Side-chain swaps in a nanobody against a Mytilus fucolectin domain

The target, a fucolectin tachylectin-4 pentraxin-1 domain-containing protein from Mytilus, offers a site where strands and loops mix greasy side chains with acidic ones. A nanobody must cover the former without crowding them, while finding partners for the polar groups it buries. The structures and binding outcomes here are computed predictions, not measurements.

Target sequence: MPYWWVDLGHVYDIKRIEIINRSDQAGERLHDVDITVGPTLKEMSLCAHYKGPGKTREHLVFHCNQQMSGRYVKVTIKAKEYLQLSEVMVFAPEISE

Starting nanobody: QVQLVESGGGSVQAGGSLRLSCAASGYTFSRLSFGWFRQAPGKEREGVAALNAGNGNTYYADSVKGRFTVSLDNAKNTVYLQMNSLKPEDTALYYCAATRLFISGSYYEEAYKYWGQGTQVTVSA

Predicted complex (target, then binder):
């Protein structure tokens, strides 16, 4: 079960997560994907599940099932596969300090 | 409200160098993602480079890799774009843009909420 993760550097309220699939070929390898968010890599909650299969260069938009906060975002293929993505974008609400 | 002020533009001969600056204010600097964009006359605006000030990640368009470097100075709340080996096709109005979002390898223009006024870079043959 391959995965990708990022440390956002701070805790954010997560509005949505967007993924741009690989741009070259074999976009259908993106399937059965869990997108998880958490304050640590050990304390992750499910934001969204994507059955797929994806298409090459596809732009996917995921709104978490409920309002979530987290510092870490993880994308996991729940299968024996290769994970290759062009972009992962994490969107938070705009808040003035 | 985030405010962005670019500086450092100018005219240079091909092969020369310039450093652009983008001073940010109005929000916590370490919580911003920055992008550098450019628009040449008659062309669509395009992403050039990006930097997340919170985690230090940087990204470059293929057309500028190895020639341009993005960096930051936390004490001055400033992002820089060092442009080396400039070519006439680098001539454009350069914009600094910012967002409160993490972007992990894209210059997706619609994600950037805050924009500077731009600084002109002209590269002569």
């Amino acid at each position: 079960m391959p995965y990708w993760w990022v440390d956002l550097g701070h805790v954010y309220d997560i509005k949505r997560i967007e993924i741009i699939n690989r741009s070259d070929q074999a976009g259908e390898r993106l399937h059965d994907v869990d997108i998880t968010v958490g304050p640590t890599l050990k304390e992750m909650s499910l934001c969204a599940h994507y059955k797929g299969p994806g298409k090459t260069r596809e732009h996917l938009v995921f709104h978490c099932n409920q309002q979530m906060s987290g510092r870490y975002v993880k994308v996991t293929i729940k299968a024996k596969e290769y994970l290759q993505l062009s972009e992962v974008m994490v969107f938070a609400p705009e808040i003035s300090e | 409200q985030v405010q962005l002020v670019e500086s450092g533009g100018g005219s240079v001969q091909a092969g020369g160098s310039l450093r652009l600056s983008c001073a940010a204010s109005g929000y916590t600097f370490s919580r911003l993602s920055f992008g550098w964009f450019r628009q040449a006359p008659g062309k669509e605006r395009e992403g050039v480079a990006a930097l997340n000030a919170g985690n230090g990640n940087t990204y470059y368009a293929d057309s500028v890799k190895g020639r341009f470097t993005v960096s930051l100075d936390n004490a001055k709340n400033t992002v820089y774009l060092q442009m080396n080996s400039l070519k006439p096709e680098d001539t454009a109005l350069y914009y600094c843009a910012a967002t409160r979002l993490f972007i992990s390898g894209s210059y997706y223009e619609e994600a950037y909420k805050y924009w500077g006024q731009g600084t002109q870079v002209t590269v002569s043959a």

Numbering runs sequentially along each chain. Every swap is in the binder, and each mutant is built on and compared with the running best, initially the starting nanobody.

Mutant 1. Once Arg31Ser, Arg100Lys and Tyr108Leu are made, the binder is predicted to grip the target more loosely. The original side chains rest on target His10, Glu94/Ile95 and His59/Met89, respectively. All the replacements are smaller and may cover less surface, but the mutant has no reliable pose to check.

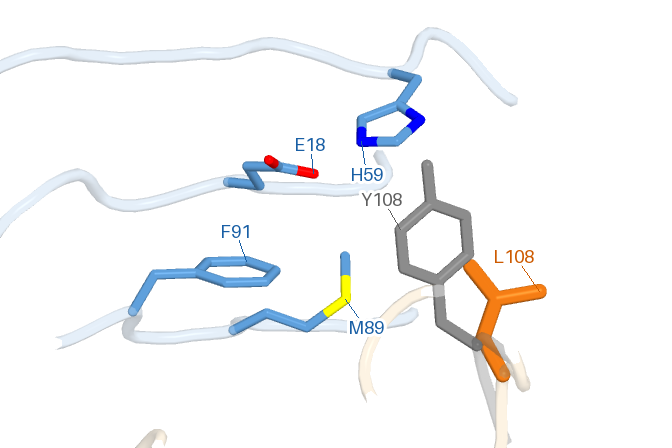
Tyr108Leu, laid onto the earlier pose, near target His59 and Met89 (old side chain gray, new orange, target residues blue). Dashes in these pictures mark polar contacts in a single prediction; the text follows the consensus of the predictions, so the two can differ.

Mutant 2. Arg100Leu and Tyr114Arg, when placed in the running best, leave predicted binding about where it was. In CDR3, Arg100 lies against target Glu94 and Ile95, while Tyr114 only grazes Glu94. The new pose is uncertain, so this only hints that Arg100 is replaceable.

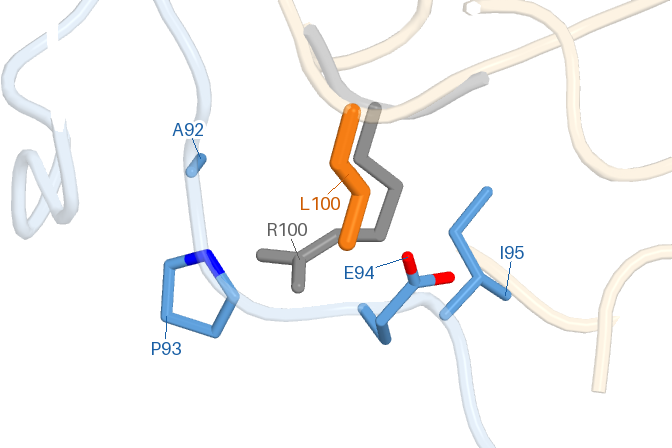
Arg100Leu near target Glu94 and Ile95.

Mutant 3. Phe102Pro with Ser104Ile renders the binder less sticky in the prediction. These CDR3 residues pair backbone to backbone with target Val90 and Val88, and Phe102 covers target Val6, Leu8 and Val90. No dependable pose emerges, but proline lacks a backbone NH and isoleucine a hydroxyl, so either could disrupt the hydrogen bonding.

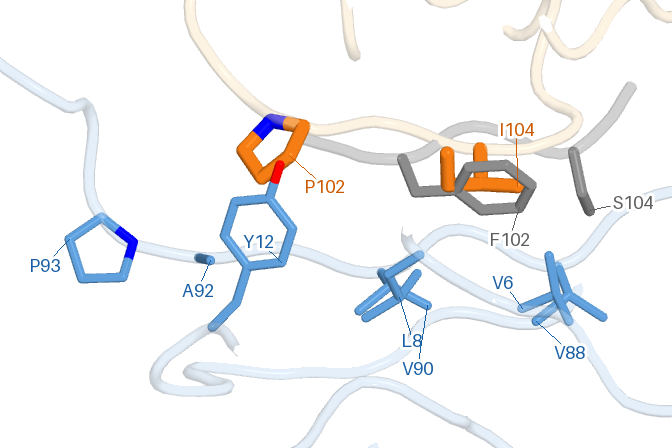
Phe102Pro and Ser104Ile near target Leu8, Val88 and Val90.

Mutant 4. The complex with the Arg31Tyr, Arg100Met variant is predicted to hold about as tightly as the running best. Tyrosine and methionine might substitute for the arginines' packing on target His10, Glu94 and Ile95, though the pose is too doubtful to tell.

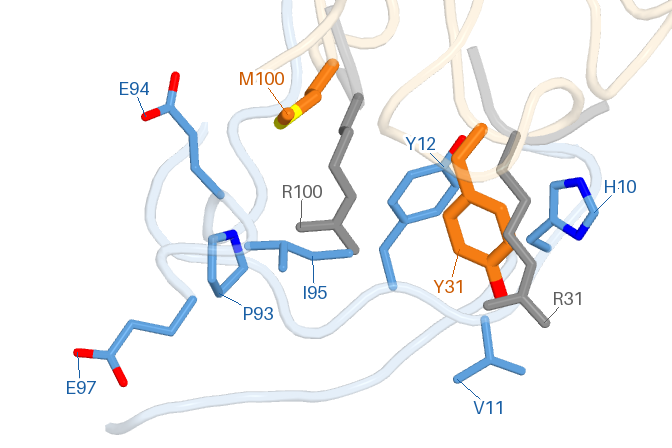
Arg31Tyr and Arg100Met near target His10, Glu94 and Ile95.

Mutant 5. Bottom line on Thr28Lys, Leu101Val and Ser106Val: improved predicted binding. Lys28 gives up threonine's hydrogen bond to target Glu97, and Val101 retains target Phe91 but leaves Val90 and Ala92. Val106 keeps its backbone bond to target Glu87, which loses binder Gly105 and gains the backbones of Tyr107 and Tyr108. CDR3 may sit better this way, though no single swap can be credited. All three carry forward.

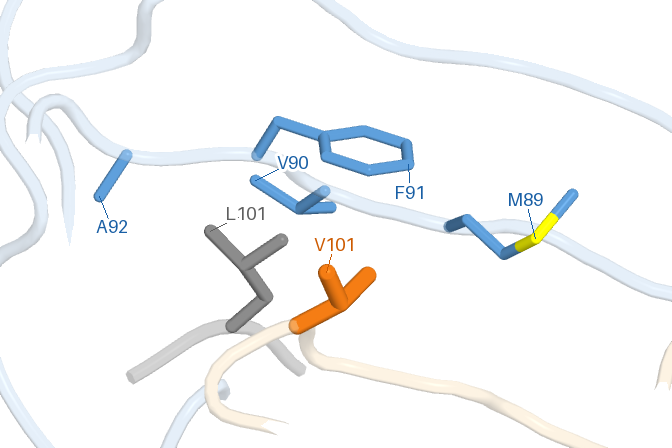
Leu101Val near target Val90, Phe91 and Ala92.

Mutant 6. Applied to the running best, Phe102Ile and Ile103Val favor modelled binding. Ile102 trades target Val6 for Tyr12, keeping Leu8, Val90 and the backbone pairing. Val103 withdraws from target Met89 and merely brushes Glu87 and Val88. Binder Arg31 reaches target Ile95, and Gly105 replaces Val106 in bonding to Glu87. Smaller branched side chains may let the loop settle, and both stay.

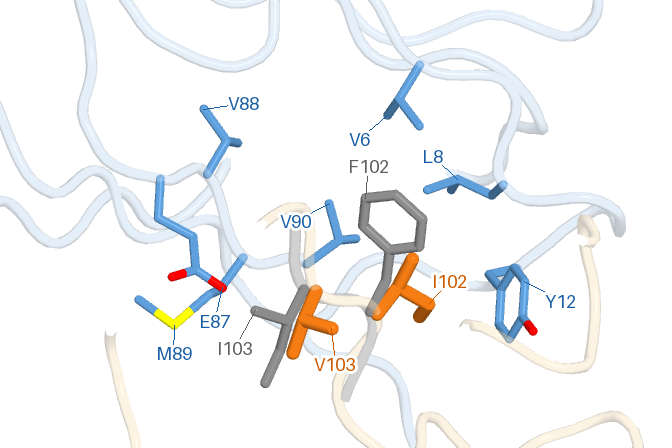
Phe102Ile and Ile103Val near target Leu8, Tyr12, Met89 and Val90.

Mutant 7. With Tyr107Arg made, the binder is expected to hold the target more loosely. Arginine keeps the backbone bond to target Glu87 and adds hydrogen bonds to target Ser23 and Ser86, but binder Gly105 loses Glu87. The new bonds may not repay that loss and the cost of immobilizing a long side chain.

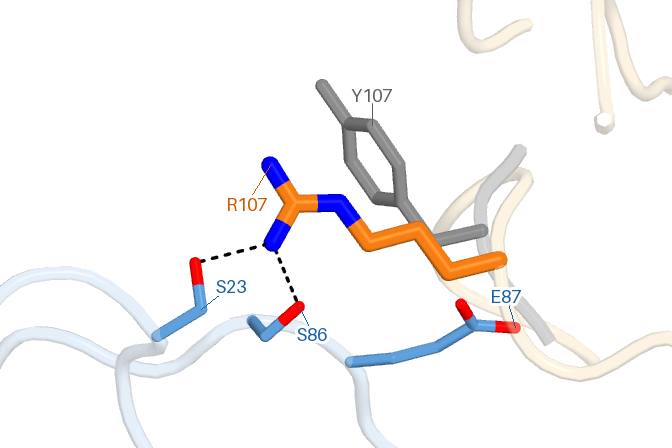
Tyr107Arg near target Ser23, Ser86 and Glu87.

Mutant 8. Arg31Ser, placed alone in the running best, shifts predicted binding sharply for the worse. This CDR1 arginine now spans target His10, Tyr12 and Ile95. Serine is presumably too short to cover them, and no trustworthy pose remains.

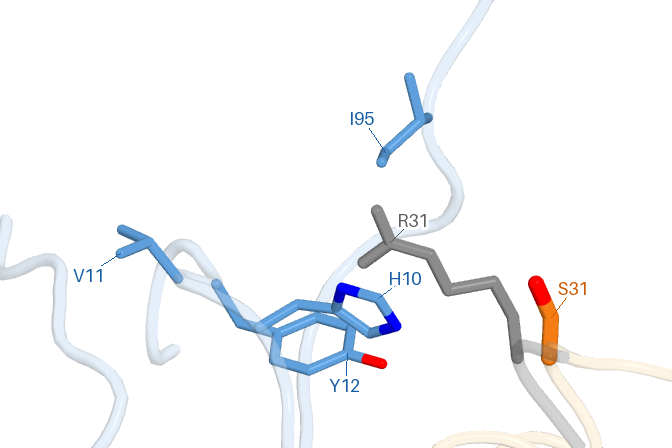
Arg31Ser near target His10, Tyr12 and Ile95.

Mutant 9. Val103Trp makes the modelled binder far less sticky. Valine hardly meets target Glu87 and Val88, but it sits between the binder residues that pair with the target strand. A bulky indole may pry that pairing apart, although the pose is unresolved.

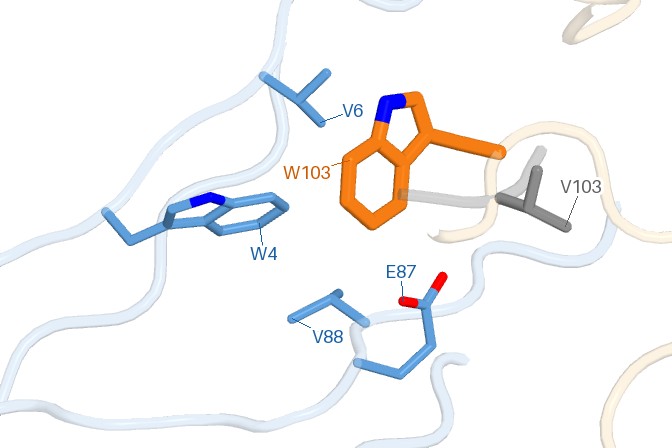
Val103Trp near target Trp4, Glu87 and Val88.

Mutant 10. The Asn52Tyr, Tyr107Asn variant is predicted to form a much tighter complex. In CDR2, Asn52 has no lasting contact, whereas Tyr52 lies on target Leu8 and hydrogen-bonds to its backbone and to target Tyr12. Asn107 keeps the backbone bond to target Glu87 and adds a bond to Ser86. Tyrosine's ring and hydroxyl seem well suited to this partly greasy, partly polar spot, but the gain belongs to the pair. Both are kept.

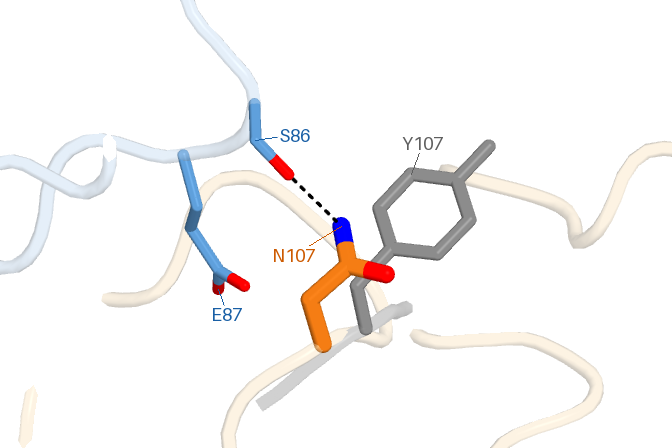
Tyr107Asn near target Ser86 and Glu87.

Mutant 11. Bottom line on Tyr52Val, Ile102Val and Ser104Gly: much poorer predicted binding, with no credible pose. The swaps remove the ring on target Leu8, trim the side chain over Leu8, Tyr12 and Val90, and delete the serine side chain near Trp4 and Val88. Together they probably hollow out the interface.

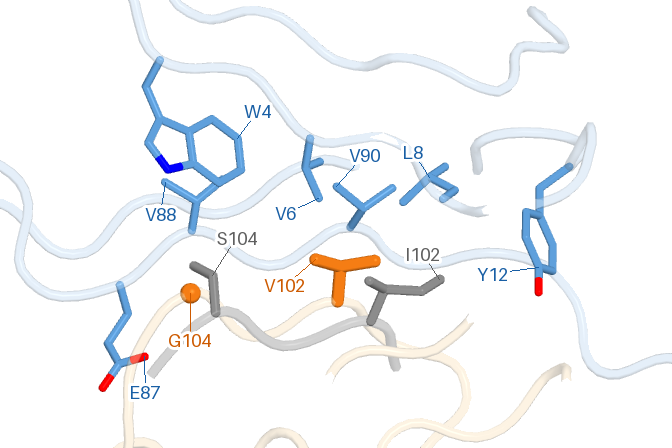
Ile102Val and Ser104Gly near target Trp4, Leu8, Val88 and Val90.

Mutant 12. Applied together, Ser30Ile and Asn55Asp strongly disfavor computed binding. Ser30 just skims target His10, while Asn55 hydrogen-bonds to the backbone of target Asp7. Aspartate could be repelled there, or isoleucine could crowd the histidine; the uncertain pose cannot separate these.

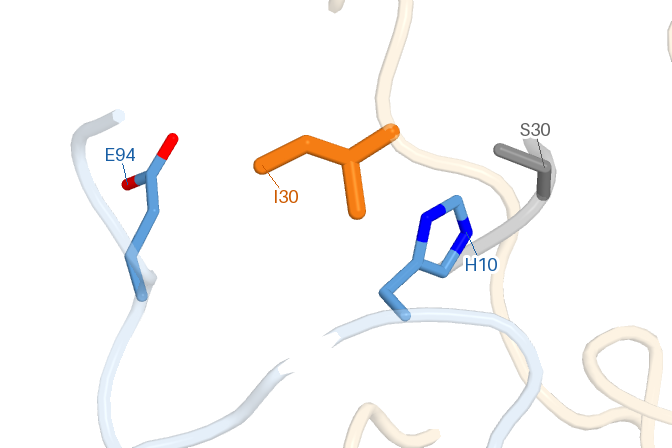
Ser30Ile, laid onto the earlier pose, near target His10 and Glu94.

Mutant 13. Once Gly105Glu is made, the predicted grip is far looser. The glycine backbone bonds to target Glu87, so the swap brings acid close to acid and restricts a flexible point in CDR3. Either might explain the result, as no firm pose is found.

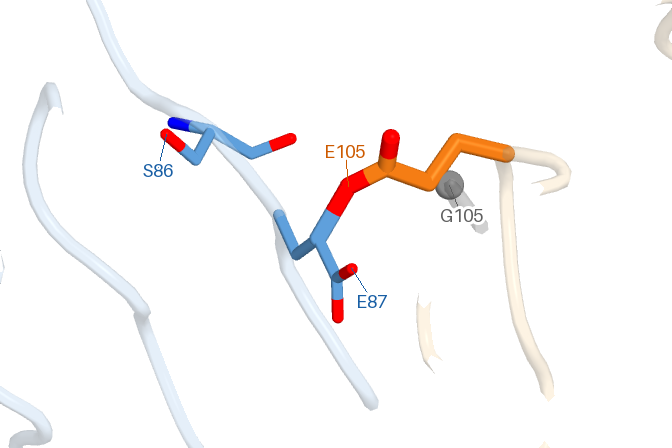
Gly105Glu near target Ser86 and Glu87.

Mutant 14. Tyr52Trp, Gly54Gln and Ile102Leu, placed in the running best, greatly weaken predicted binding. Tryptophan lacks the hydroxyl available to target Leu8 and Tyr12, glutamine adds bulk beside target Gly9, and leucine branches differently over target Val90. The pose is unreliable, and the cause stays open.

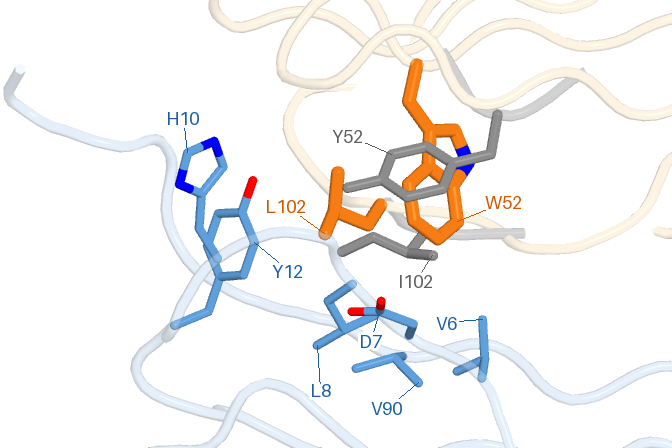
Ile102Leu and Tyr52Trp near target Leu8, Tyr12 and Val90.

Mutant 15. Asn55Glu leaves the binder much less sticky by prediction, and without a convincing pose. Glutamate is longer than asparagine and cannot donate a side-chain hydrogen bond to the backbone of target Asp7. Together with mutant 12, this suggests that an acid is unwelcome here.

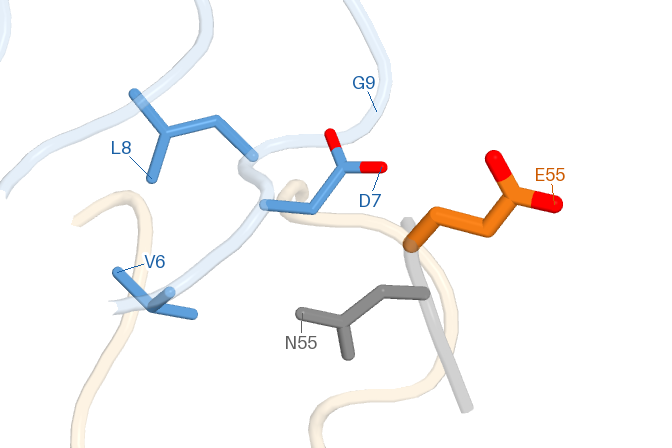
Asn55Glu near target Asp7 and Leu8.

Mutant 16. The complex with the Asn107Gly, Tyr108Pro variant is modelled as about equally tight. Gly107 loses target Ser86 but keeps its backbone bond to Glu87. Pro108 loses target His59 but still covers Ile20 and Met89, while binder Ser104 exchanges a hydrogen bond for packing on target Val88. This end of CDR3 appears forgiving, but neither swap is kept.

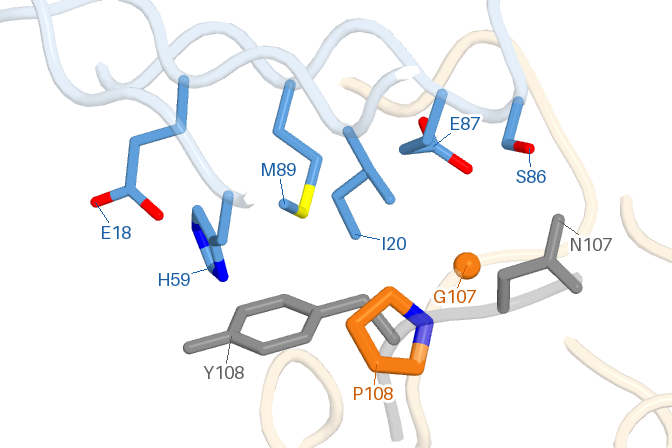
Tyr108Pro and Asn107Gly near target Ile20, His59, Glu87 and Met89.

Mutant 17. Bottom line on Arg31Leu: far poorer predicted binding, with the pose in doubt. Arginine lies against target His10 and Tyr12, and a greasy side chain alone seems unable to replace it. Reach or a flat polar end may matter, which would also fit tyrosine's apparent tolerance in mutant 4.

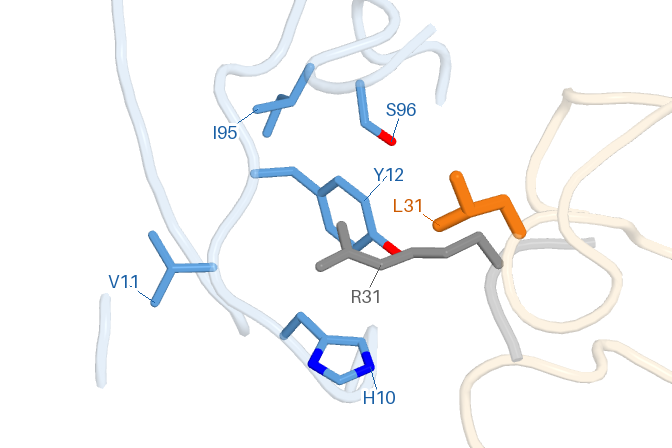
Arg31Leu near target His10 and Tyr12.

Mutant 18. Applied to the running best, Ser30Asp favors predicted binding. A glancing contact with target His10 becomes a hydrogen bond, plausibly because a carboxylate is a good acceptor for the imidazole NH. The swap carries forward.

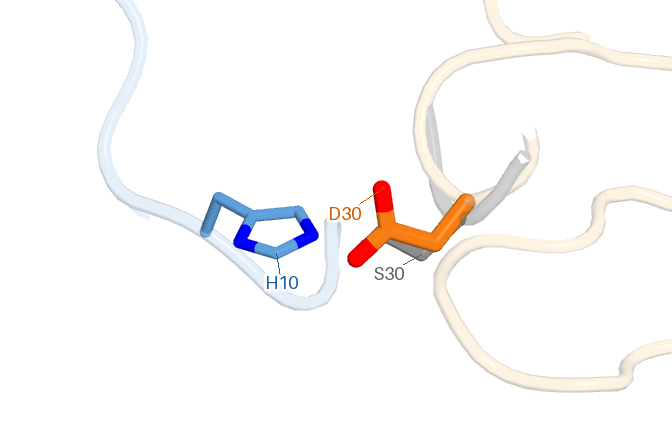
Ser30Asp beside target His10.

Mutant 19. Once Ile102Tyr and Ser104Thr are made, the binder is predicted to grip more loosely. Tyr102 gains target Trp4 and Val6 but stops packing on Tyr12 and Val90. Thr104 adds packing on target Val88 and loses the backbone bond to Glu87. Contact with target Met89 passes from binder Val101 to Val103. The strand pairing survives, so the extra bulk may simply seat the loop less well.

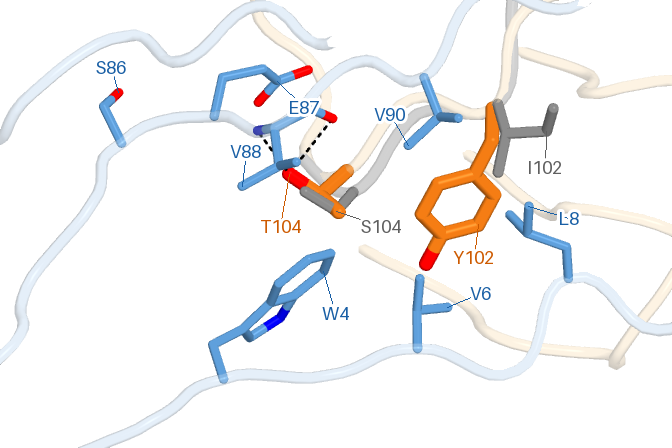
Ile102Tyr and Ser104Thr near target Trp4, Val6, Val88 and Val90.

The overall best is mutant 18, carrying Thr28Lys, Ser30Asp, Asn52Tyr, Leu101Val, Phe102Ile, Ile103Val, Ser106Val and Tyr107Asn. It has a confidently modelled interface and is predicted to bind far better than the start.

Final nanobody: QVQLVESGGGSVQAGGSLRLSCAASGYKFDRLSFGWFRQAPGKEREGVAALYAGNGNTYYADSVKGRFTVSLDNAKNTVYLQMNSLKPEDTALYYCAATRVIVSGVNYEEAYKYWGQGTQVTVSA

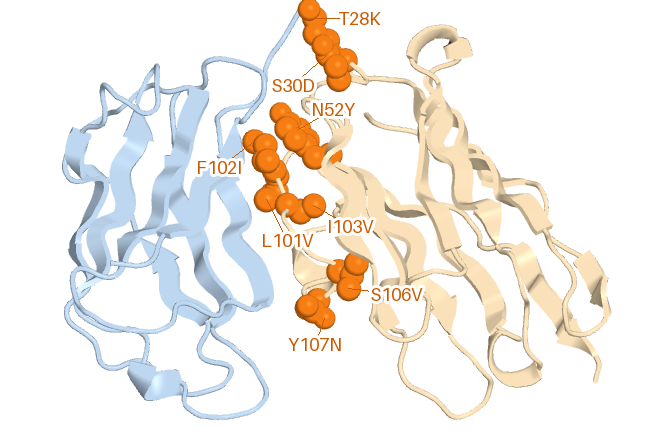
The final complex, with the target pale blue, the binder pale orange and side chains that differ from the start as orange spheres.

The predictions favor a CDR3 that pairs backbone to backbone with target Val88 and Val90, through a small Ser104 and a branched, hydrophobic Ile102. Around them they favor compact valines at binder positions 101 and 103, and Gly105 offering its backbone to target Glu87. Binder Tyr108 covers target Ile20, His59 and Met89, and Arg100 forms a salt bridge with target Glu94, though both look more negotiable.

Along the target stretch from Asp7 to Tyr12, the predictions favor binder Tyr52 on Leu8 and Tyr12, neutral Asn55 at the Asp7 backbone, long Arg31 across His10 and Tyr12, and Asp30 bonded to His10. They disfavor acids at binder positions 55 and 105, tryptophan at 103, arginine at 107, and serine or leucine at 31.